Editing a Minibinder Against a Phage Tail Protein

The starting design is a 64-residue minibinder that lays two helices against a mostly helical patch on its target, a phage tail protein from Oligoflexus. All structures and binding effects here come from computer prediction rather than laboratory tests.

Target sequence: MIEAAIRNVFPEFDVKPVLNVRLRTDPEIQEAILWEYGLIELLPYAVKPETLRTEALEFIRTRGTLHSIRMALRWVGFPKIEFSRLSWYEYEVDPGEIPTDLQIDAIKAALAVSVQARGQLRRIYHEDFEVKYG

Starting design: SRREELRRERERLYALAERLPRLYKAIKNSPNSSSPYYRRLARRYIRIYVKAARIIERIERILQ

The binder's first helix lies along target Asn20 to Ala32. Its second covers target Ile33, Tyr37 and Leu57 and forms salt bridges with target Glu36 and Arg61. Each candidate edits the working design, the best so far. Residues belong to the binder unless marked as the target's.

Q: Leu6 has no steady target contact, and Glu9 grazes target Ile6. What do Leu6Asn and Glu9Ser do to predicted affinity?

A: They reduce it sharply and are dropped. No reliable pose emerges. The contacts do not explain this, though asparagine and serine both favor helices less than the residues they replace.

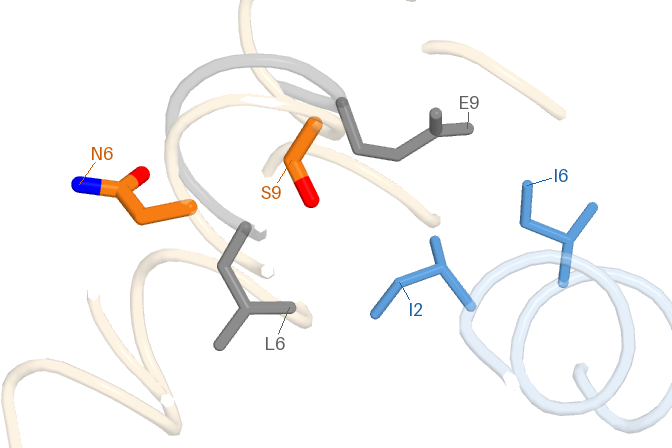
Leu6Asn and Glu9Ser near target Ile2 and Ile6, with old side chains gray, new ones orange and target residues blue. Only one of the repeated predictions is pictured each time, with dashes for its possible hydrogen bonds; the discussion ignores those that don't recur across predictions.

Q: Glu18 forms a salt bridge with target Arg22, Lys51 rests on target Phe10, and Glu57 touches target Val18 and pairs with target Arg61. True or false: Glu18Asp, Lys51Val and Glu57Tyr change predicted binding very little.

A: False; it improves greatly, and this becomes the working design. The pose shifts, Asp18 pairs with target Arg24, Val51 has no steady contact, and Tyr57 lies against target Arg61. An aromatic ring can pack well along arginine, but no single edit can take the credit.

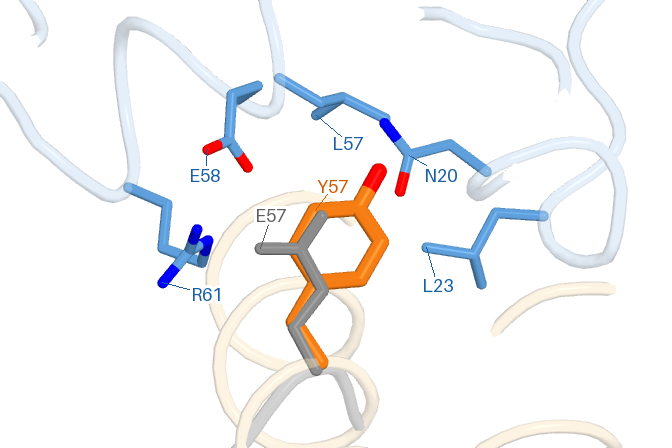
Glu57Tyr with target Asn20, Leu23, Leu57, Glu58 and Arg61.

Q: Val50 sits against target Ile33, Tyr37 and Leu57, while Arg61 has no steady contact. With Val50Phe and Arg61Tyr, is predicted binding better, worse or the same?

A: Much worse, so neither is kept. The model cannot place the binder with confidence. Phenylalanine may be too bulky for the hydrophobic space that valine occupies.

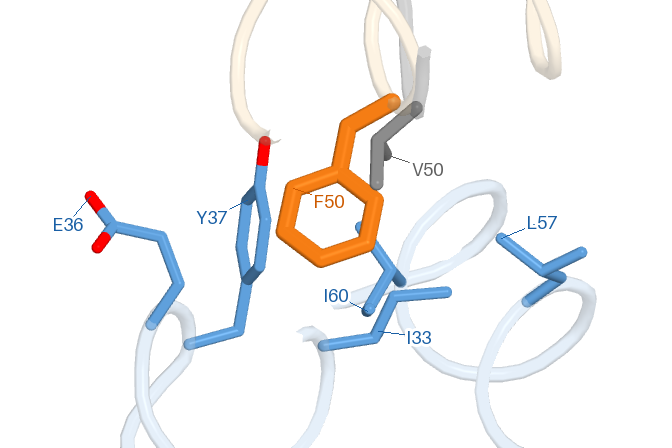
Val50Phe with target Ile33, Glu36, Tyr37, Leu57 and Ile60.

Q: Pro21 touches target Ile29, and Arg54 lies against target Arg61. Is a candidate with Pro21Tyr and Arg54Pro predicted to outperform the working design?

A: No, it underperforms badly and is discarded. Its pose is uncertain. Proline lacks the backbone hydrogen that a helix needs and probably disrupts the second helix, while tyrosine may crowd target Ile29.

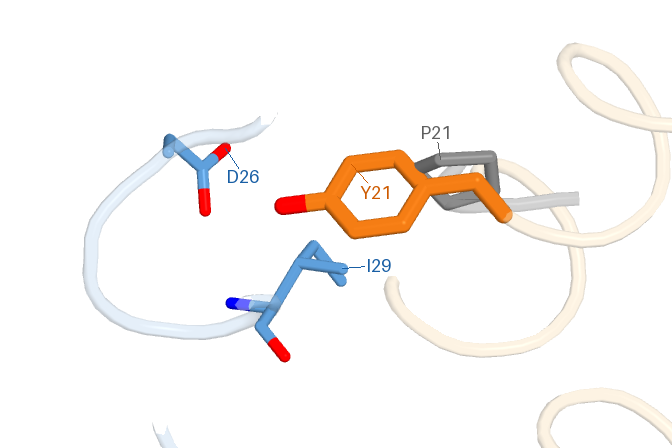
Pro21Tyr with target Asp26 and Ile29.

Q: Lys25 pairs with target Asp26 and touches target Glu28. Ile46 contacts target Ile29, Ala32, Ile33 and Glu36. Tyr49 touches target Ile33 and hydrogen-bonds to the backbone of target Arg24. Do Lys25Asn, Ile46Thr and Tyr49Phe represent a predicted improvement?

A: No, a large regression, and the working design stands. No dependable pose is found. The edits remove a charge, put a polar group on a hydrophobic patch and delete a hydroxyl, and any of these could matter.

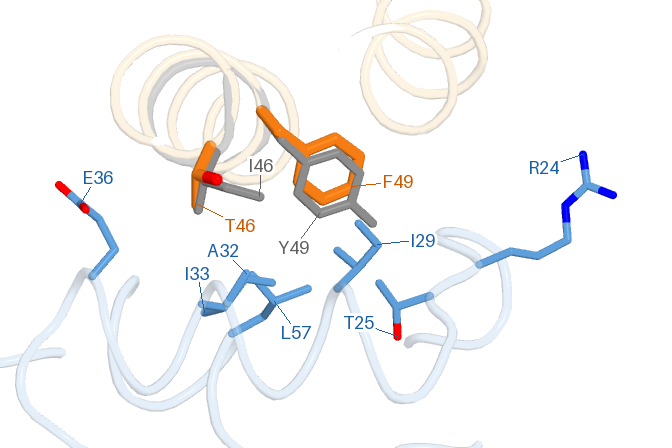
Tyr49Phe and Ile46Thr with target Arg24, Thr25, Ile29, Ala32, Ile33, Glu36 and Leu57.

Q: Lys25 still pairs with target Asp26, and Ile46 still covers the patch around target Ile29 and Ile33. What do Lys25Asn and Ile46Val do to predicted affinity?

A: They lower it greatly and are left behind. In a shifted pose, Asn25 hydrogen-bonds to target Glu28 and Tyr49 to the backbone of target Leu23. However, the salt bridge is gone and the shorter Val46 misses target Ile29, losses that likely outweigh the new bonds.

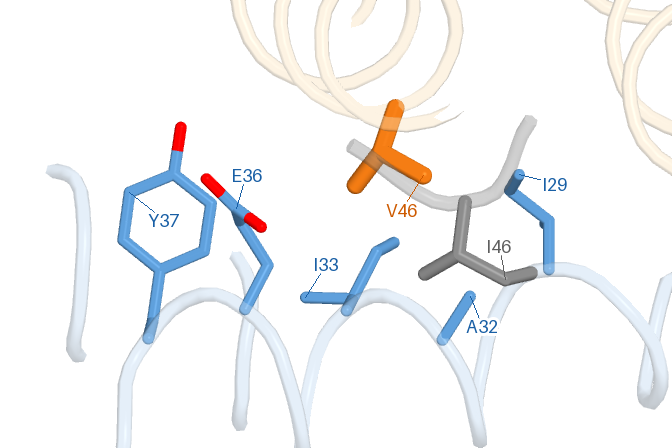
Ile46Val with target Ile29, Ala32, Ile33, Glu36 and Tyr37.

Q: Tyr14 rests on target Arg22 and Leu23, Val50 meets target Ile33, Tyr37 and Leu57, and Arg61 has no lasting contact. True or false: Tyr14Phe, Val50Ile and Arg61His hardly change predicted binding.

A: False; it deteriorates severely, and none is kept. The binder has no convincing placement. Even one extra carbon may overfill position 50, although the lost hydroxyl or the histidine could be responsible.

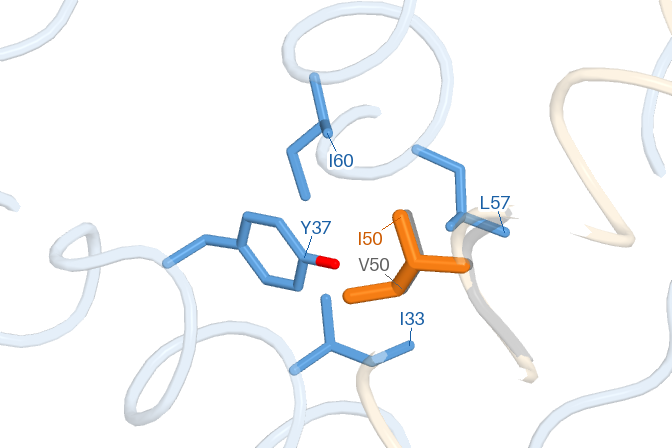
Val50Ile with target Ile33, Tyr37, Leu57 and Ile60.

Q: Tyr14 contacts target Arg22 and Leu23, Ala17 just brushes that leucine, and Tyr57 leans on target Arg61. Are Tyr14Phe, Ala17Leu and Tyr57Met predicted to make binding better, worse or the same?

A: Far worse, so the working design stays. The model offers no trustworthy pose. Leucine may need more room than position 17 allows, but these edits cannot be judged separately here.

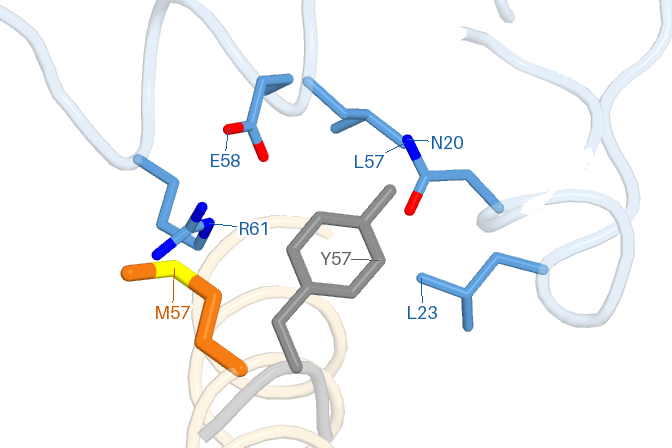
Tyr57Met with target Asn20, Leu23, Leu57, Glu58 and Arg61.

Q: Ala17 lightly touches target Leu23, and Arg47 lies against target Glu36 in a salt bridge. Does a candidate with Ala17Val and Arg47Glu outperform the working design in the prediction?

A: No, it falls far short and is set aside. Its placement is unresolved. Reversing the charge probably turns attraction to target Glu36 into repulsion, and branched valine suits a helix less well than alanine.

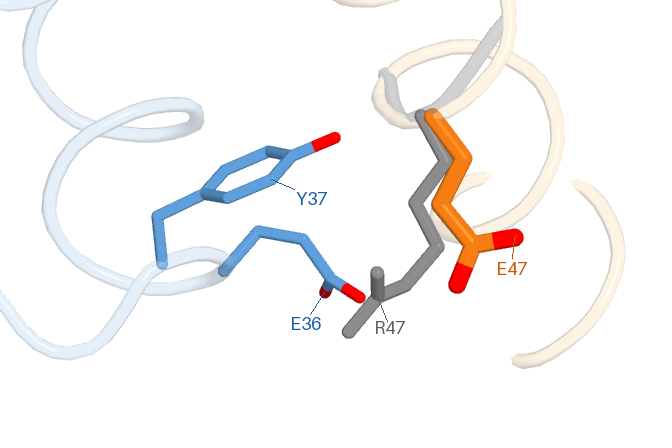
Arg47Glu with target Glu36 and Tyr37.

Q: Asn29 makes no steady contact, and Tyr57 rests on target Arg61. Do Asn29Arg and Tyr57Met improve predicted binding?

A: Yes, and both enter the working design. The pose shifts, Arg29 forms a salt bridge with target Glu28, Met57 touches target Leu57 as well as Arg61, and Tyr49 gains a hydrogen bond to the backbone of target Leu23. Long, flexible side chains plausibly reach new partners at both positions. Methionine's presence here suggests that the earlier candidate carrying it suffered from Tyr14Phe or Ala17Leu.

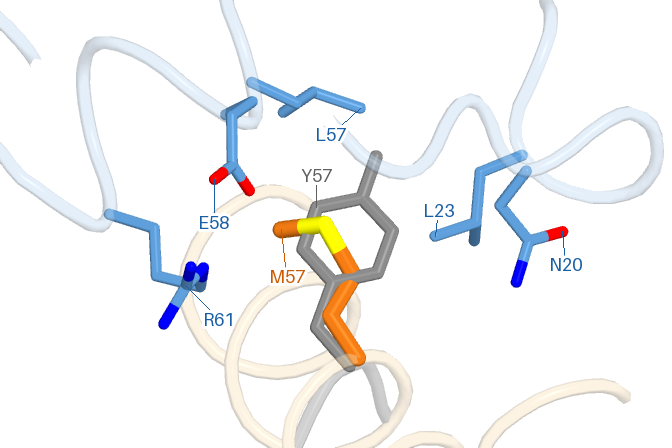
Tyr57Met with target Asn20, Leu23, Leu57, Glu58 and Arg61.

Q: Arg47 pairs with target Glu36, and Glu60 skims target Asn20. What do Arg47Asn and Glu60Asp do to predicted affinity?

A: They reduce it substantially and are dropped. Asn47 hydrogen-bonds to target Tyr37, and Asp60 has no steady contact. A neutral hydrogen bond seems a poor trade for the salt bridge, consistent with the earlier charge reversal.

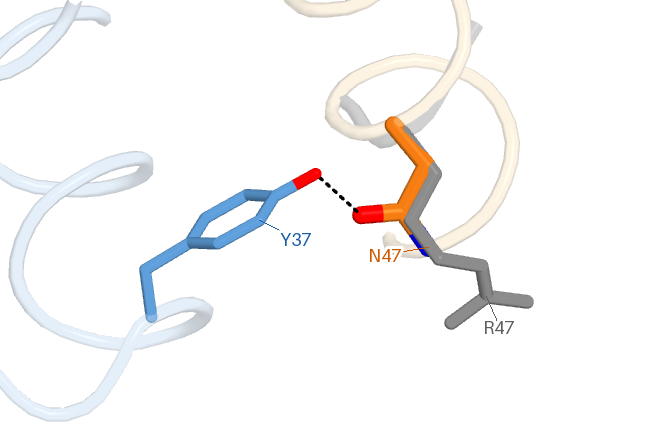
Arg47Asn with target Tyr37.

Q: Arg29 pairs with target Glu28, and Arg43 lies against and pairs with target Glu36. True or false: Arg29Tyr and Arg43Leu leave predicted binding nearly unchanged.

A: False; it worsens greatly, and both arginines stay. No clear pose results. Neither replacement can form a salt bridge, which likely matters on this acidic stretch of the target.

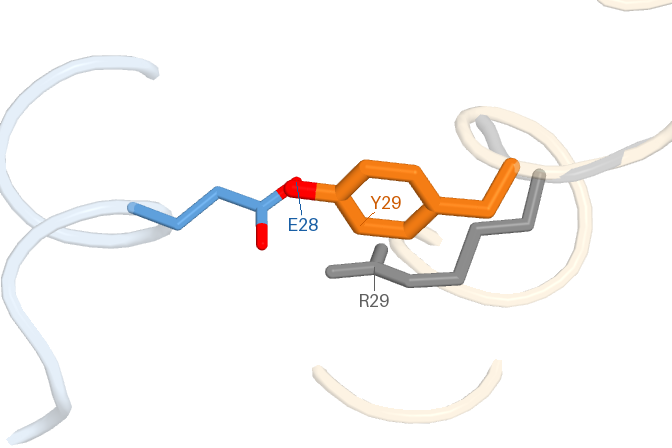
Arg29Tyr with target Glu28.

Q: Lys25 pairs with target Asp26 and touches target Glu28 and Ile29, while Ile46 spans target Ile29, Ala32, Ile33 and Glu36. With Lys25Ser and Ile46Val, is predicted binding better, worse or the same?

A: Much worse, and neither carries forward. The model cannot settle on a pose. Serine, like asparagine, lacks lysine's reach and charge, but positions 25 and 46 again change together, so their effects remain entangled.

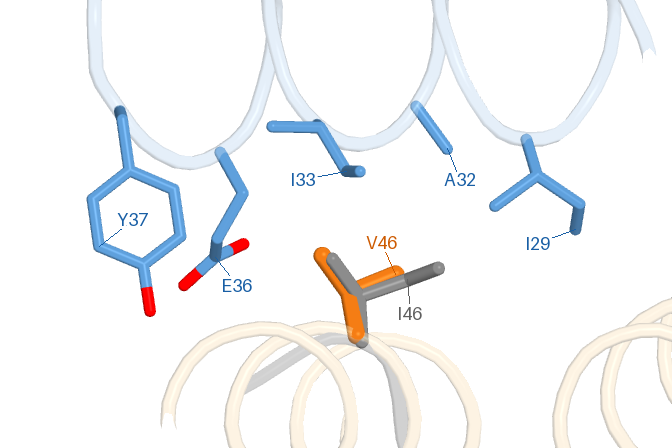
Ile46Val with target Ile29, Ala32, Ile33, Glu36 and Tyr37.

Q: Tyr14 now hydrogen-bonds to target Asn20 and rests on target Arg22 and Leu23, while Lys28 grazes target Glu28. Is a candidate with Tyr14Ala and Lys28Arg predicted to outperform the working design?

A: No, it underperforms and is not kept. Ala14 has no steady contact, and Arg28 still only grazes the glutamate. As the pose shifts, Tyr49 trades target Thr25 for Ile29, and Ala53 loses target Leu23 and Leu57. The tyrosine ring at position 14 may help seat both helices.

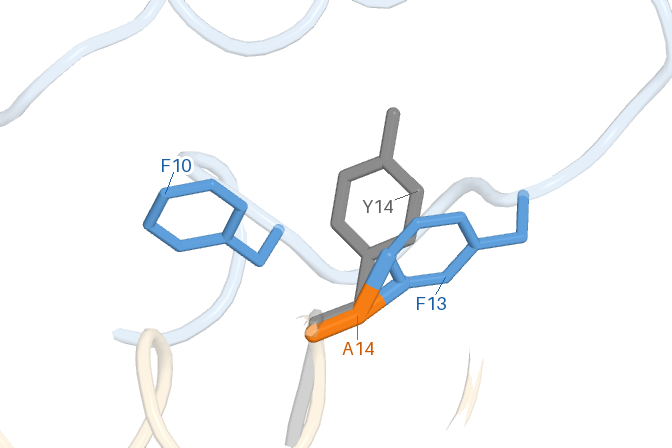
Tyr14Ala with target Phe10 and Phe13.

Q: Ala17 and Lys28 make only glancing contact, with target Leu23 and Glu28 respectively. Do Ala17Asp and Lys28Met represent a predicted improvement?

A: No, a steep regression, and both are discarded. The pose is indeterminate. Such light contacts explain little, though aspartate beside a leucine and a lost positive charge near a glutamate could each be costly.

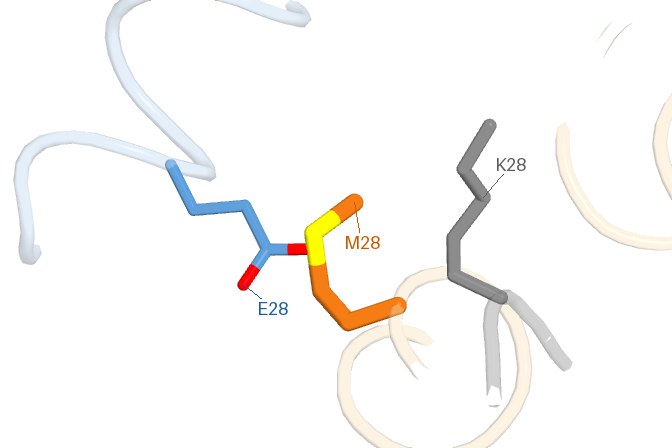
Lys28Met with target Glu28.

Q: Val51 has no steady contact, and Arg54 lies against target Arg61. What do Val51Arg and Arg54Ile do to predicted affinity?

A: They raise it, and both join the working design. Arg51 has no steady contact either, but Ile54 touches target Ile60 and Arg61. Val50 also gains target Ile60, and Met57 gains target Glu58. Isoleucine plausibly extends the hydrophobic contact while removing a positive charge beside target Arg61, though Arg51 may contribute.

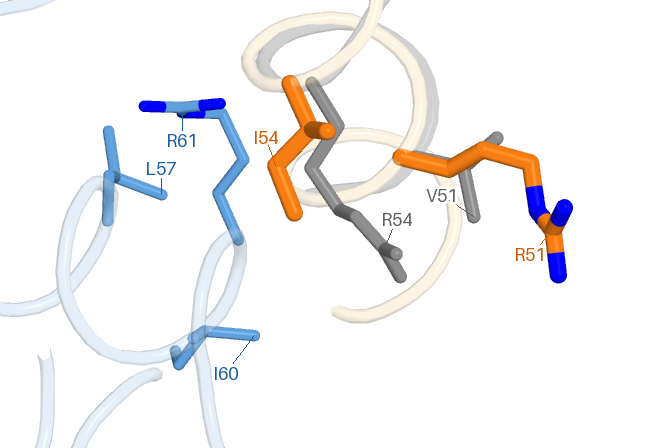
Arg54Ile and Val51Arg with target Leu57, Ile60 and Arg61.

Q: Tyr14 covers target Arg22 and Leu23, and Tyr24 covers target Glu28, Ile29 and Ala32. True or false: Tyr14Glu and Tyr24Leu make little difference to predicted binding.

A: False; it deteriorates greatly, and both tyrosines stay. The binder adopts a different pose, with Glu14 brushing target Phe10 and Leu24 making no steady contact. The broad rings probably help hold the first helix in place.

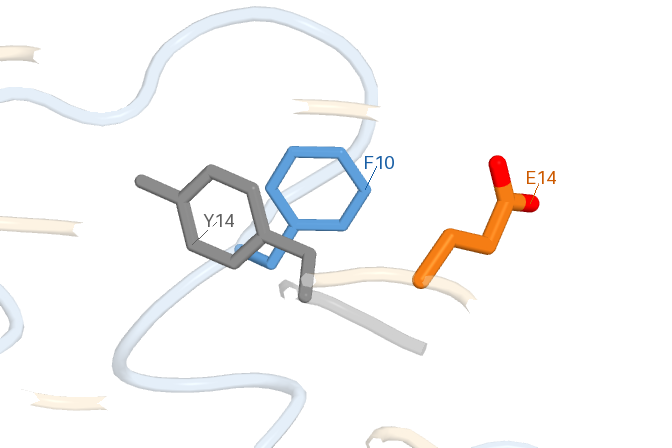
Tyr14Glu with target Phe10.

The best design overall carries Glu18Asp, Asn29Arg, Lys51Arg, Arg54Ile and Glu57Met relative to the start. It is predicted to bind far better than the starting design, and its modelled interface is confident.

Final design: SRREELRRERERLYALADRLPRLYKAIKRSPNSSSPYYRRLARRYIRIYVRAAIIIMRIERILQ

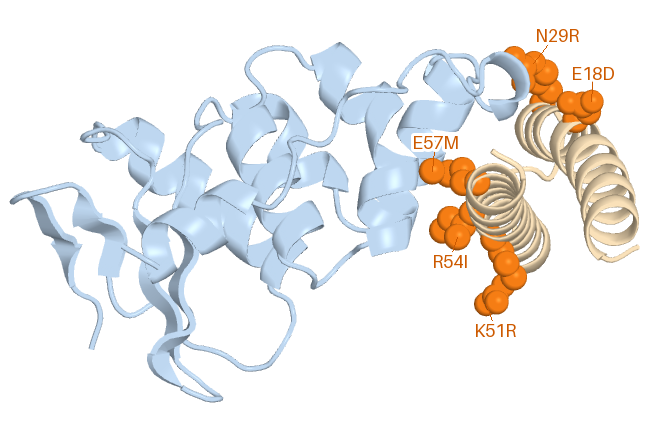
The final complex, with the target pale blue, the binder pale orange and side chains that differ from the start as orange spheres.

The predictions favor a close-fitting hydrophobic center, although edits always come in groups, so each preference is an inference. Ile46 covers target Ile29, Ala32 and Ile33, while Val50 fits among target Ile33, Tyr37, Leu57 and Ile60. Ala53, Ile54, Ile56 and Met57 extend the packing over target Leu23, Leu57, Ile60 and Arg61. Tyrosines at 14, 24 and 49 supply broad contact surfaces, with Tyr49 also hydrogen-bonding to the backbone of target Leu23, and Pro21 rests on target Ile29.

Around that center, the predictions favor long, positive side chains facing the target's acids: Lys25 for target Asp26, Arg29 for target Glu28, and Arg43 and Arg47 for target Glu36. Glu11 supplies the opposite charge for target Arg22. Binder Arg61 remains close to the like-charged target Arg61, yet neither candidate that replaces it fares well.

The predictions argue against removing those positive partners or the tyrosines, shrinking Ile46, enlarging Val50 or Ala17, and placing proline in the second helix.